Variants of a minibinder against shikimate kinase

Our target was shikimate kinase from Sporomusaceae, possibly a single domain of it: MKNIVLIGMPGSGKSSIGAMVSEKLKTTFLDIDHYIEVKEQKKIPELFLSGEAYFRQIESNAVKELYRENSLVIATGGGIVTRPENMVLLRETGIIFYIERPLPMILASSDLTTRPLLAEDNNKIYTLHQERKHLYENYCHFRIPNHGILEKAAEQIVTIIKESQ

We started from this 76-residue minibinder: SRAESWRALQRLPPDLHRKVFIRLADFAFKLKRDAKDNDEALARIDAEFAAWLAGVAPQLTGEEVDAVRELYESFK

In silico complex, binder last:
Amino acid sequence: MKNIVLIGMPGSGKSSIGAMVSEKLKTTFLDIDHYIEVKEQKKIPELFLSGEAYFRQIESNAVKELYRENSLVIATGGGIVTRPENMVLLRETGIIFYIERPLPMILASSDLTTRPLLAEDNNKIYTLHQERKHLYENYCHFRIPNHGILEKAAEQIVTIIKESQ
Amino acid sequence: SRAESWRALQRLPPDLHRKVFIRLADFAFKLKRDAKDNDEALARIDAEFAAWLAGVAPQLTGEEVDAVRELYESFK
């Protein structure tokens, strides 16, 4: 089975939806930020202290390790799309789902204090989205709305995977 | 220590090391998300871990099995 890769804004529900998809398909779920934290033995904000470029290299290294696997459900960080080489690899072995959550809903319901690019000013999410929306749209194979019912988004992904077999 | 356990696993062949690492990271995530103050979820995740470890243990030394268990317990 190809990998199932979830992309989208911080707070879009990628990890929650990805975990539900993996349980429904009886496969392994991996949140790439958590994978990085276990491997580096540091939290994401700690890694950003050495600079964003430093973190993006660690993130790209994780992609190189993970894309070679099969049958993973991978929730990615919101900025993974900003390095094209990540998406080349992830698309080679996986199907990319863009999880779209309305930005006002992300702001109302998400704890963004652990997101280094958003922690000081949550309204920066609008600028970040403007910069990244075209990347999510260009790299994805499917767009999946998330208006708060995580099960519905997970079921849409599972349906698409089963119908494309 | 956690660092010592990771070092013991560095001696695995690269493909096996990667697969073990991925599964341990997945278990670490599940424990963090589901097992806090939830004994039923913890018992379920423990059973899943035990079943997985039994399947991979034939490819591991006893020291490596112990390292995997120590890492898993440290995620709690």
């Amino acid at each position: 089975m190809k990998n199932i890769v979830l992309i989208g804004m911080p707070g879009s529900g990628k990890s929650s939806i990805g975990a539900m998809v993996s349980e429904k398909l009886k496969t392994t779920f991996l949140d790439i930020d958590h994978y990085i934290e276990v491997k580096e033995q540091k939290k994401i904000p700690e890694l950003f202290l050495s600079g964003e470029a430093y973190f993006r290299q660690i993130e790209s290294n994780a992609v190189k390790e993970l894309y070679r696997e099969n049958s993973l459900v991978i929730a990615t960080g919101g900025g993974i799309v900003t390095r094209p080489e990540n998406m080349v690899l992830l698309r080679e072995t996986g199907i990319i789902f863009y999880i779209e959550r309305p930005l006002p809903m992300i702001l109302a319901s998400s704890d963004l204090t652990t997101r280094p690019l958003l922690a000081e000013d949550n309204n920066k999410i609008y600028t970040l989205h403007q910069e990244r929306k075209h990347l999510y749209e260009n790299y994805c194979h499917f767009r999946i709305p998330n208006h708060g019912i995580l099960e519905k988004a997970a079921e849409q992904i599972v349906t698409i995977i089963k119908e494309s077999q | 220590s956690r660092a010592e356990s990771w070092r013991a696993l560095q001696r695995l062949p690269p493909d096996l090391h990667r697969k073990v690492f991925i599964r341990l990271a997945d278990f670490a995530f599940k424990l963090k998300r589901d097992a806090k103050d939830n004994d039923e979820a913890l018992a379920r995740i423990d059973a899943e871990f035990a079943a997985w470890l039994a399947g991979v243990a034939p490819q591991l030394t006893g020291e490596e099995v112990d390292a995997v268990r120590e890492l898993y317990e440290s995620f709690k």

Every structure and outcome you will meet here was computed, and none was measured in an experiment.

In the first round, I22L produced a predicted loss in binding relative to the starting design. I22, on the binder's second helix, had nestled against target L66, E69 and L72, whereas the leucine variant could not be placed reliably. The two side chains are similarly hydrophobic, so shape probably mattered.

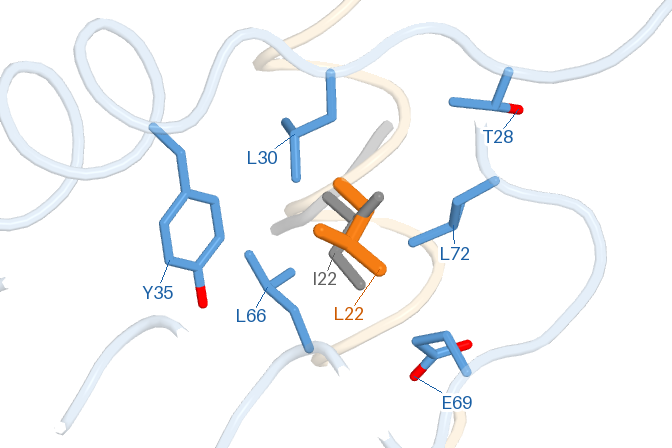
I22L near target L66, E69 and L72, with the old side chain in gray, the new one in orange and target residues in blue. In every panel, a dashed line is a polar contact in that particular model; a bond that most other predictions lack is treated as absent in the text.

The A25D substitution reduced predicted affinity. Binder A25, on the same helix, had rested against target Y35, and with aspartate the binding arrangement became uncertain. A carboxylate is plausibly costly to press against an aromatic ring.

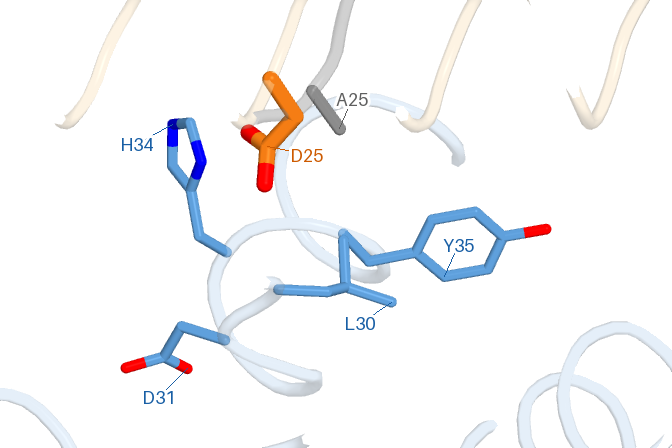
A25D beside target L30, D31, H34 and Y35.

F21W with A25E likely made a looser binder, by prediction. Binder F21 had lain across target Y35, V38 and K39, a helical turn from A25. No dependable complex emerged, so we could not separate the added bulk from the added charge.

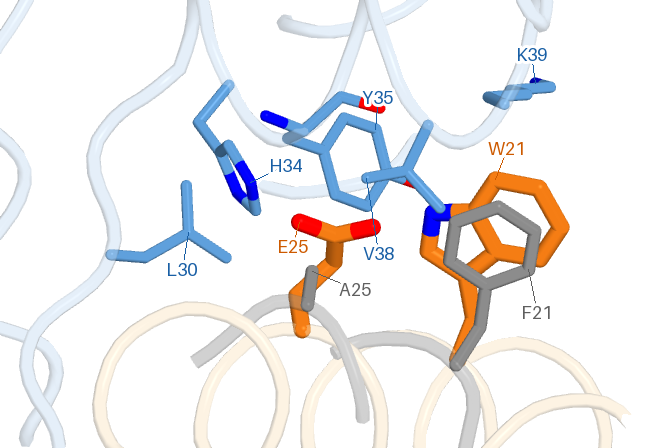
F21W and A25E with target H34, Y35, V38 and K39.

Introduced into the running best, still the starting design, I22M and A25I produced a loss in computed binding. Both sites stayed nonpolar, yet their contacts with target L66, E69, L72 and Y35 could no longer be established. Hydrophobicity alone was apparently not enough.

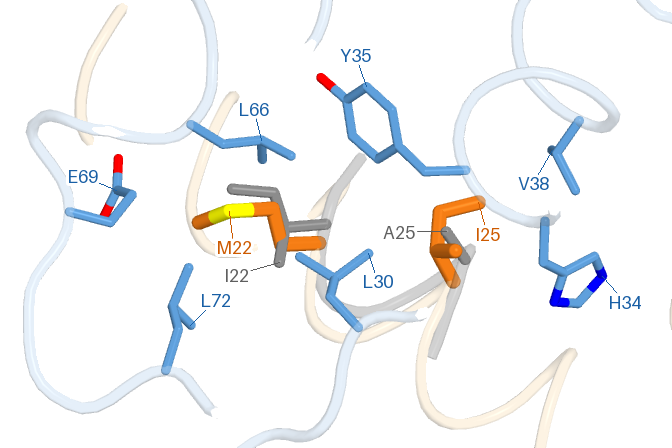
I22M and A25I among target Y35, L66, E69 and L72.

The R33L substitution lowered modelled affinity. Binder R33, farther along the second helix, had formed a salt bridge with target E23. Leucine cannot supply that charge, which may explain the loss, though the variant's placement was unresolved.

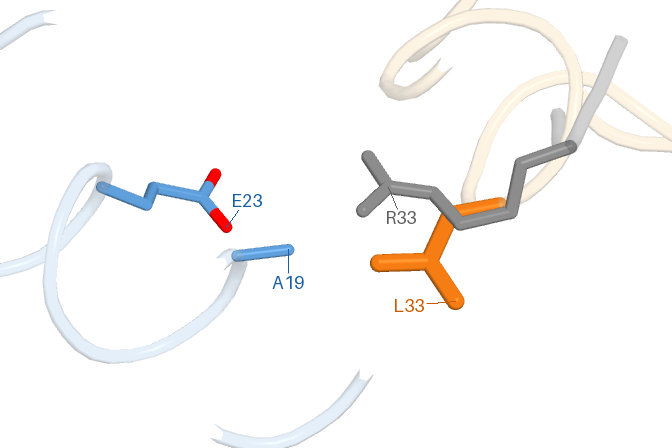
R33L near target A19 and E23.

R33W was predicted to make the binder looser too, again without a trustworthy complex. An aromatic ring thus seemed no substitute for arginine opposite target E23, and we kept the starting design.

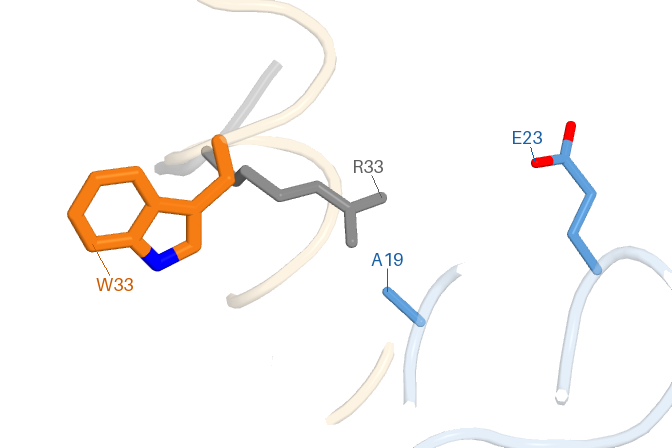
R33W near target A19 and E23.

Introduced into the running best, R2V produced a large predicted gain and was carried forward. R2, on the binder's first helix, had leaned on target Q41, which valine only grazed. Binder W6 shifted from target V38 to K39, hydrogen bonding to its backbone, and binder I22 reached target L30. Meanwhile binder F21 left target Y35, and binder F29 left target D31. Removing a long, charged side chain perhaps let the helices seat better.

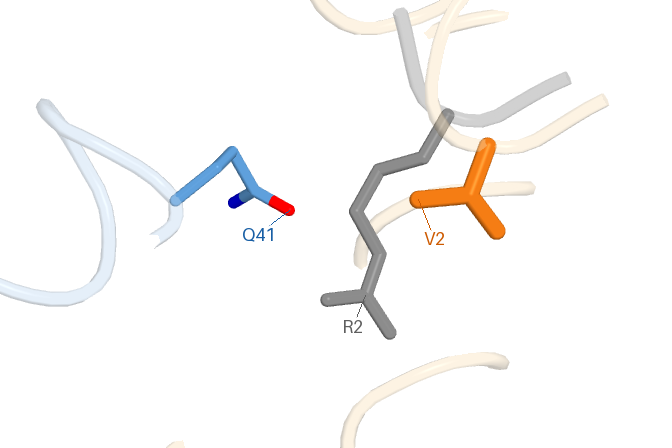
R2V beside target Q41.

The combined substitutions F21I, R23Q, R33K and E64Q sharply reduced predicted affinity. Binder I21 kept target V38 but traded K39 for Y35. Binder Q23 hydrogen bonded to target T28, while position 64, on the fourth helix, had no lasting contact either way. Binder K33 lost the salt bridge to target E23, and binder W6 lost its backbone hydrogen bond. Those losses were plausible causes, but no single change could be blamed.

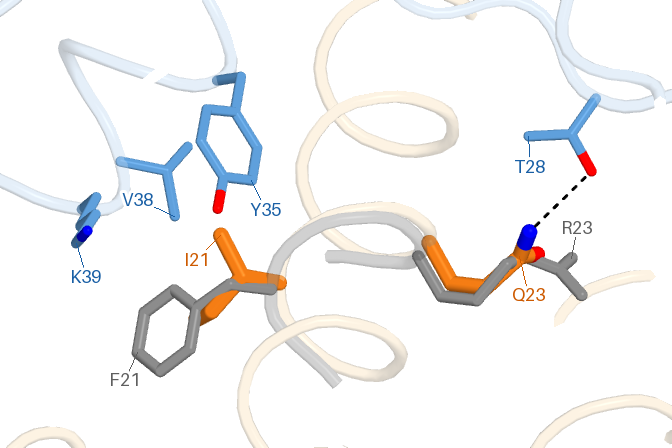
F21I and R23Q with target T28, Y35, V38 and K39.

R23V likely loosened binding, according to the prediction. Binder R23 had merely brushed target T28, and valine made no persistent contact. So small a difference did not really explain the result.

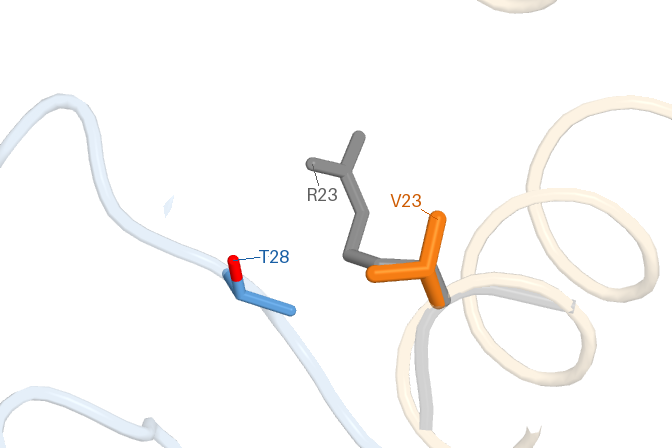
R23V beside target T28.

Introduced into the running best, W6H produced a gain in modelled binding, and we kept it. Like tryptophan, histidine has a ring NH, and it preserved the hydrogen bond to the backbone of target K39. It still touched target Q41 but no longer packed against K39, so the contacts offered no clear reason for the gain.

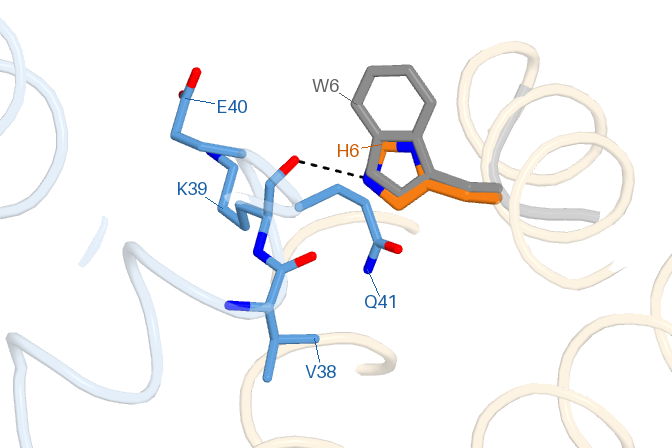
W6H with target V38, K39, E40 and Q41.

The I22N and D26V substitutions together greatly reduced computed affinity and left no reliable complex. Binder I22 had occupied a largely hydrophobic patch of target L30, Y35, L66, E69 and L72, while binder D26 had rested on target T28. Either change could have been responsible.

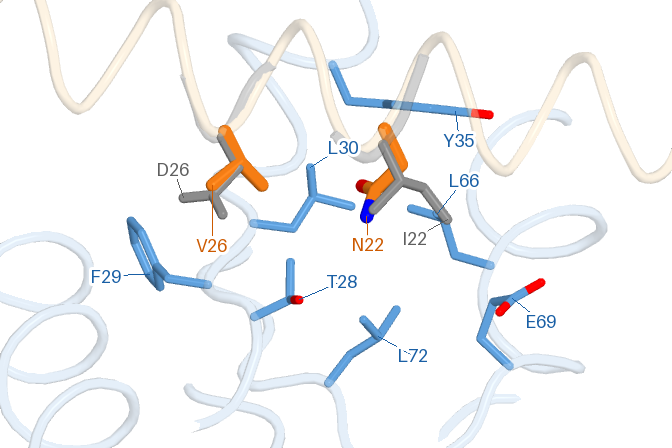
I22N and D26V, laid onto the earlier design's pose, near target T28, L30, Y35, L66 and L72.

I22N alone was predicted to make a far looser binder, again of uncertain placement. It was therefore damaging without D26V, presumably because a polar amide sheds water in that patch and gets little in return.

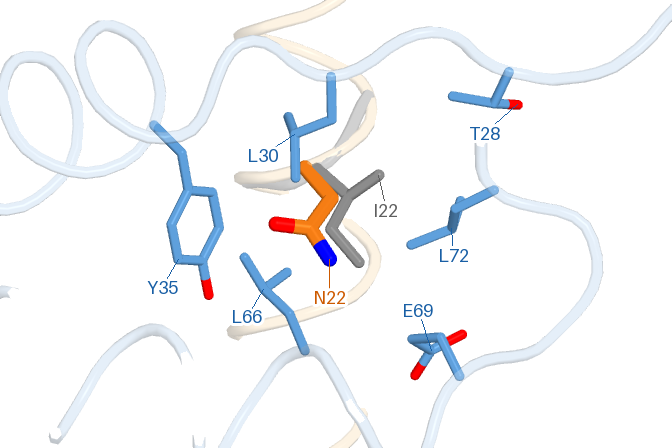
I22N, laid onto the earlier design's pose, among target L30, Y35, L66, E69 and L72.

Introduced into the running best, A25G produced a large loss in predicted binding. The alanine methyl had sat against target Y35, whereas glycine only skimmed target L30, H34 and V38. Glycine also tends to destabilize helices, so both packing and rigidity may have suffered.

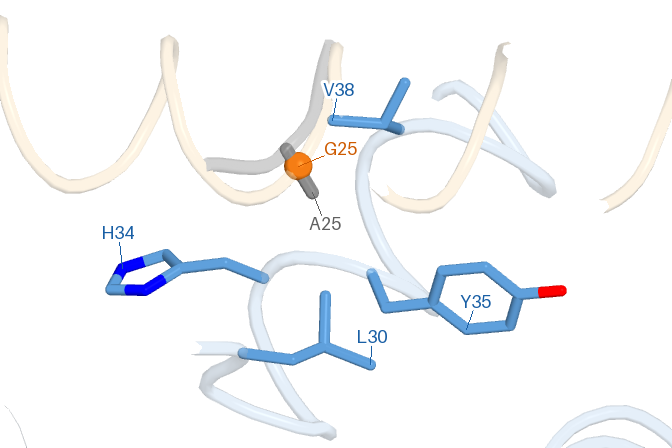
A25G with target L30, H34, Y35 and V38.

The F21T and K32D substitutions strongly enhanced predicted affinity, giving a new running best. The smaller T21 held target V38 and K39 and added Y35. Binder K32 had lacked a steady partner, but D32 hydrogen bonded to target H34. Binder A25 also came against that histidine, while binder D26 drew away from target T28. A closer fit and a new polar contact may both have helped, though neither change was tested alone.

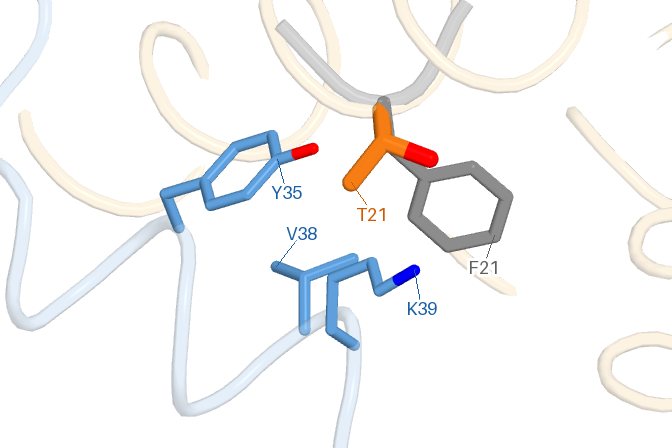
F21T beside target Y35, V38 and K39.

H6W, R23M, D26S and L71Q together likely made a tighter binder in the model, and all were carried forward. The restored W6 spread over target V38, K39 and Q41, keeping the backbone hydrogen bond. Binder S26 hydrogen bonded to the backbone of target F29, and Q71, on the binder's fourth helix, to target Q41, where their predecessors had made only glancing contact. Binder M23 hardly reached target T28, as before. The new bonds were a plausible explanation, and the result did not show that tryptophan itself beat histidine.

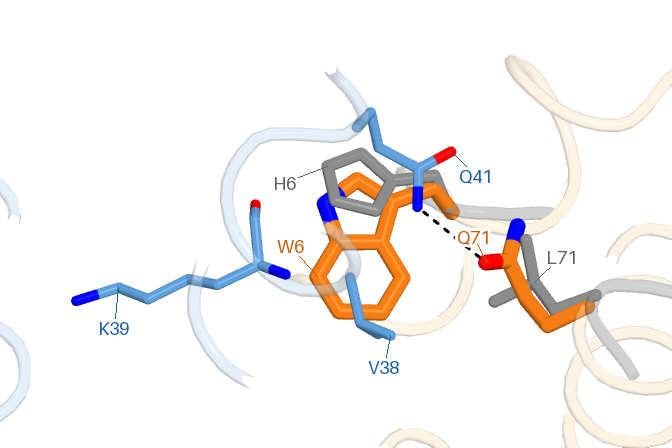
H6W and L71Q with target V38, K39 and Q41.

Introduced into the running best, T21I, F29W, A51E and P58D produced essentially no net change in predicted binding and were not kept. Binder I21 had the same partners as threonine. Binder W29 retained target S15, A19, F29 and H34 and added D31, while positions 51 and 58, on the third helix, stayed out of the interface. Binder W6 lost its backbone hydrogen bond, so gains and losses may have cancelled.

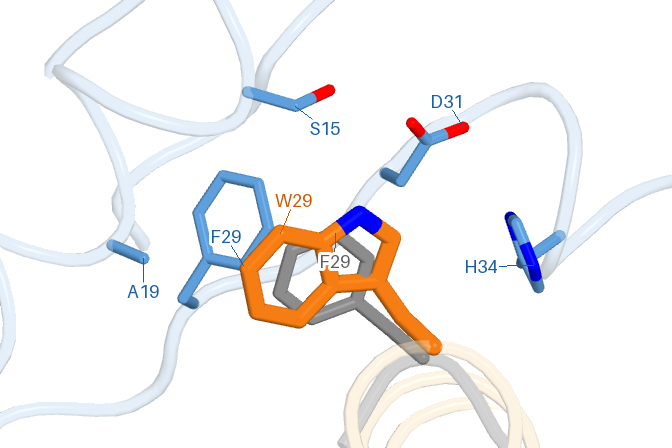
Binder F29W among target S15, A19, F29, D31 and H34.

The W6L and A25Y substitutions severely reduced modelled affinity. Leucine gave up the tryptophan's hold on target V38, K39 and Q41. Binder Y25 covered target Y35, V38 and K39, apparently crowding out binder T21, which lost Y35 and V38. Binder R18 also left target E65, and new contacts from binder M23 to target T28 and binder F29 to target D31 did not compensate. The two changes could not be judged separately.

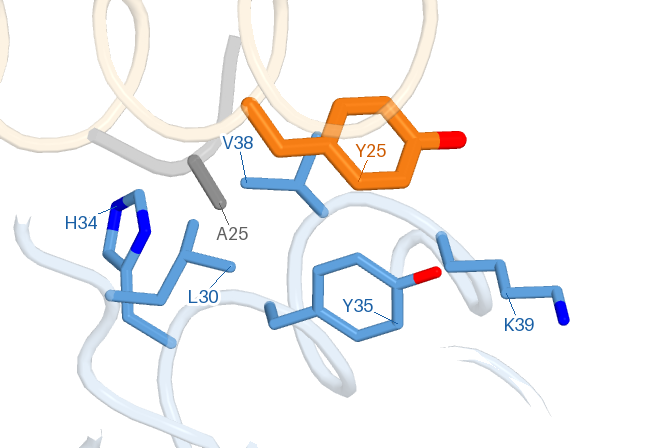
A25Y with target H34, Y35, V38 and K39.

S26Y was predicted to make the binder neither tighter nor looser, so serine stayed. Tyrosine replaced the hydrogen bond to the backbone of target F29 with packing against that residue, and binder R33 lost its salt bridge to target E23. The added surface may have offset the missing polar contacts.

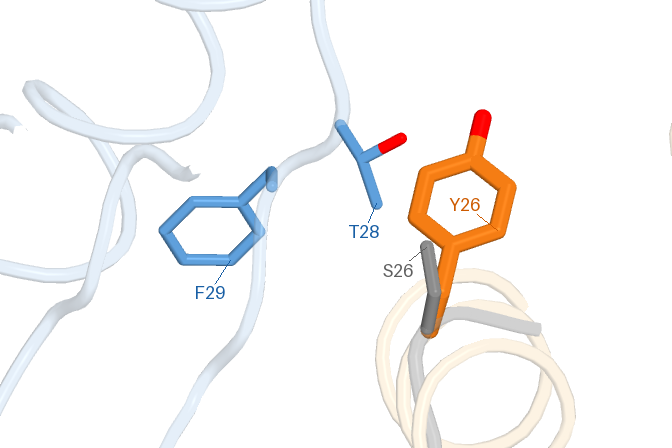
S26Y beside target T28 and F29.

The best design overall was the one from the fifteenth round, predicted to bind far better than the start and with a confidently modelled interface. It carried R2V, F21T, R23M, D26S, K32D and L71Q: SVAESWRALQRLPPDLHRKVTIMLASFAFKLDRDAKDNDEALARIDAEFAAWLAGVAPQLTGEEVDAVREQYESFK

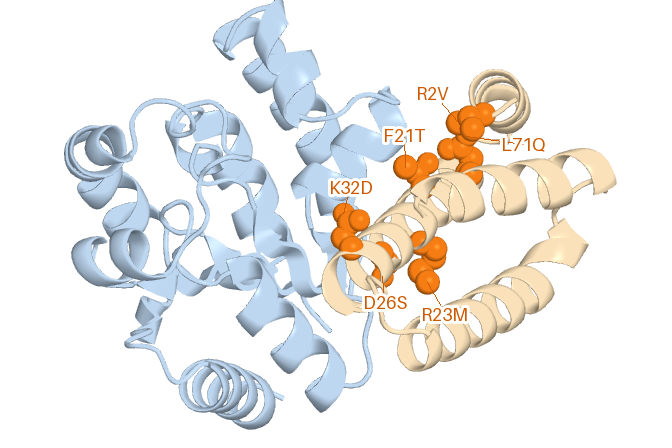
The whole final complex, with the target in pale blue, the binder in pale orange and side chains that differ from the start as orange spheres.

So what did this target want from a binder? The predictions favored a closely fitting second helix, with isoleucine at 22 against target L30, Y35, L66, E69 and L72, and alanine at 25 against target H34 and Y35. Compact threonine suited position 21, although isoleucine was tolerated in one combination, and an aromatic ring at 29 covered target S15, A19, F29 and H34. Binder L24 and F75, never varied, added packing against target V38.

Around that core, the favored design paired binder R18 and R33 with target E69 and E23, respectively. It had hydrogen bonds from binder S26, D32 and Q71 to the target's F29 backbone, H34 and Q41, though tyrosine served about as well at 26. On the first helix, the predictions preferred valine to arginine at 2, and at 6 a ring able to hydrogen bond to the backbone of target K39. They argued against replacing binder I22, even conservatively, against glycine or aspartate at 25 and probably bulk there too, against valine at 23, and against trading R33 for a hydrophobic side chain.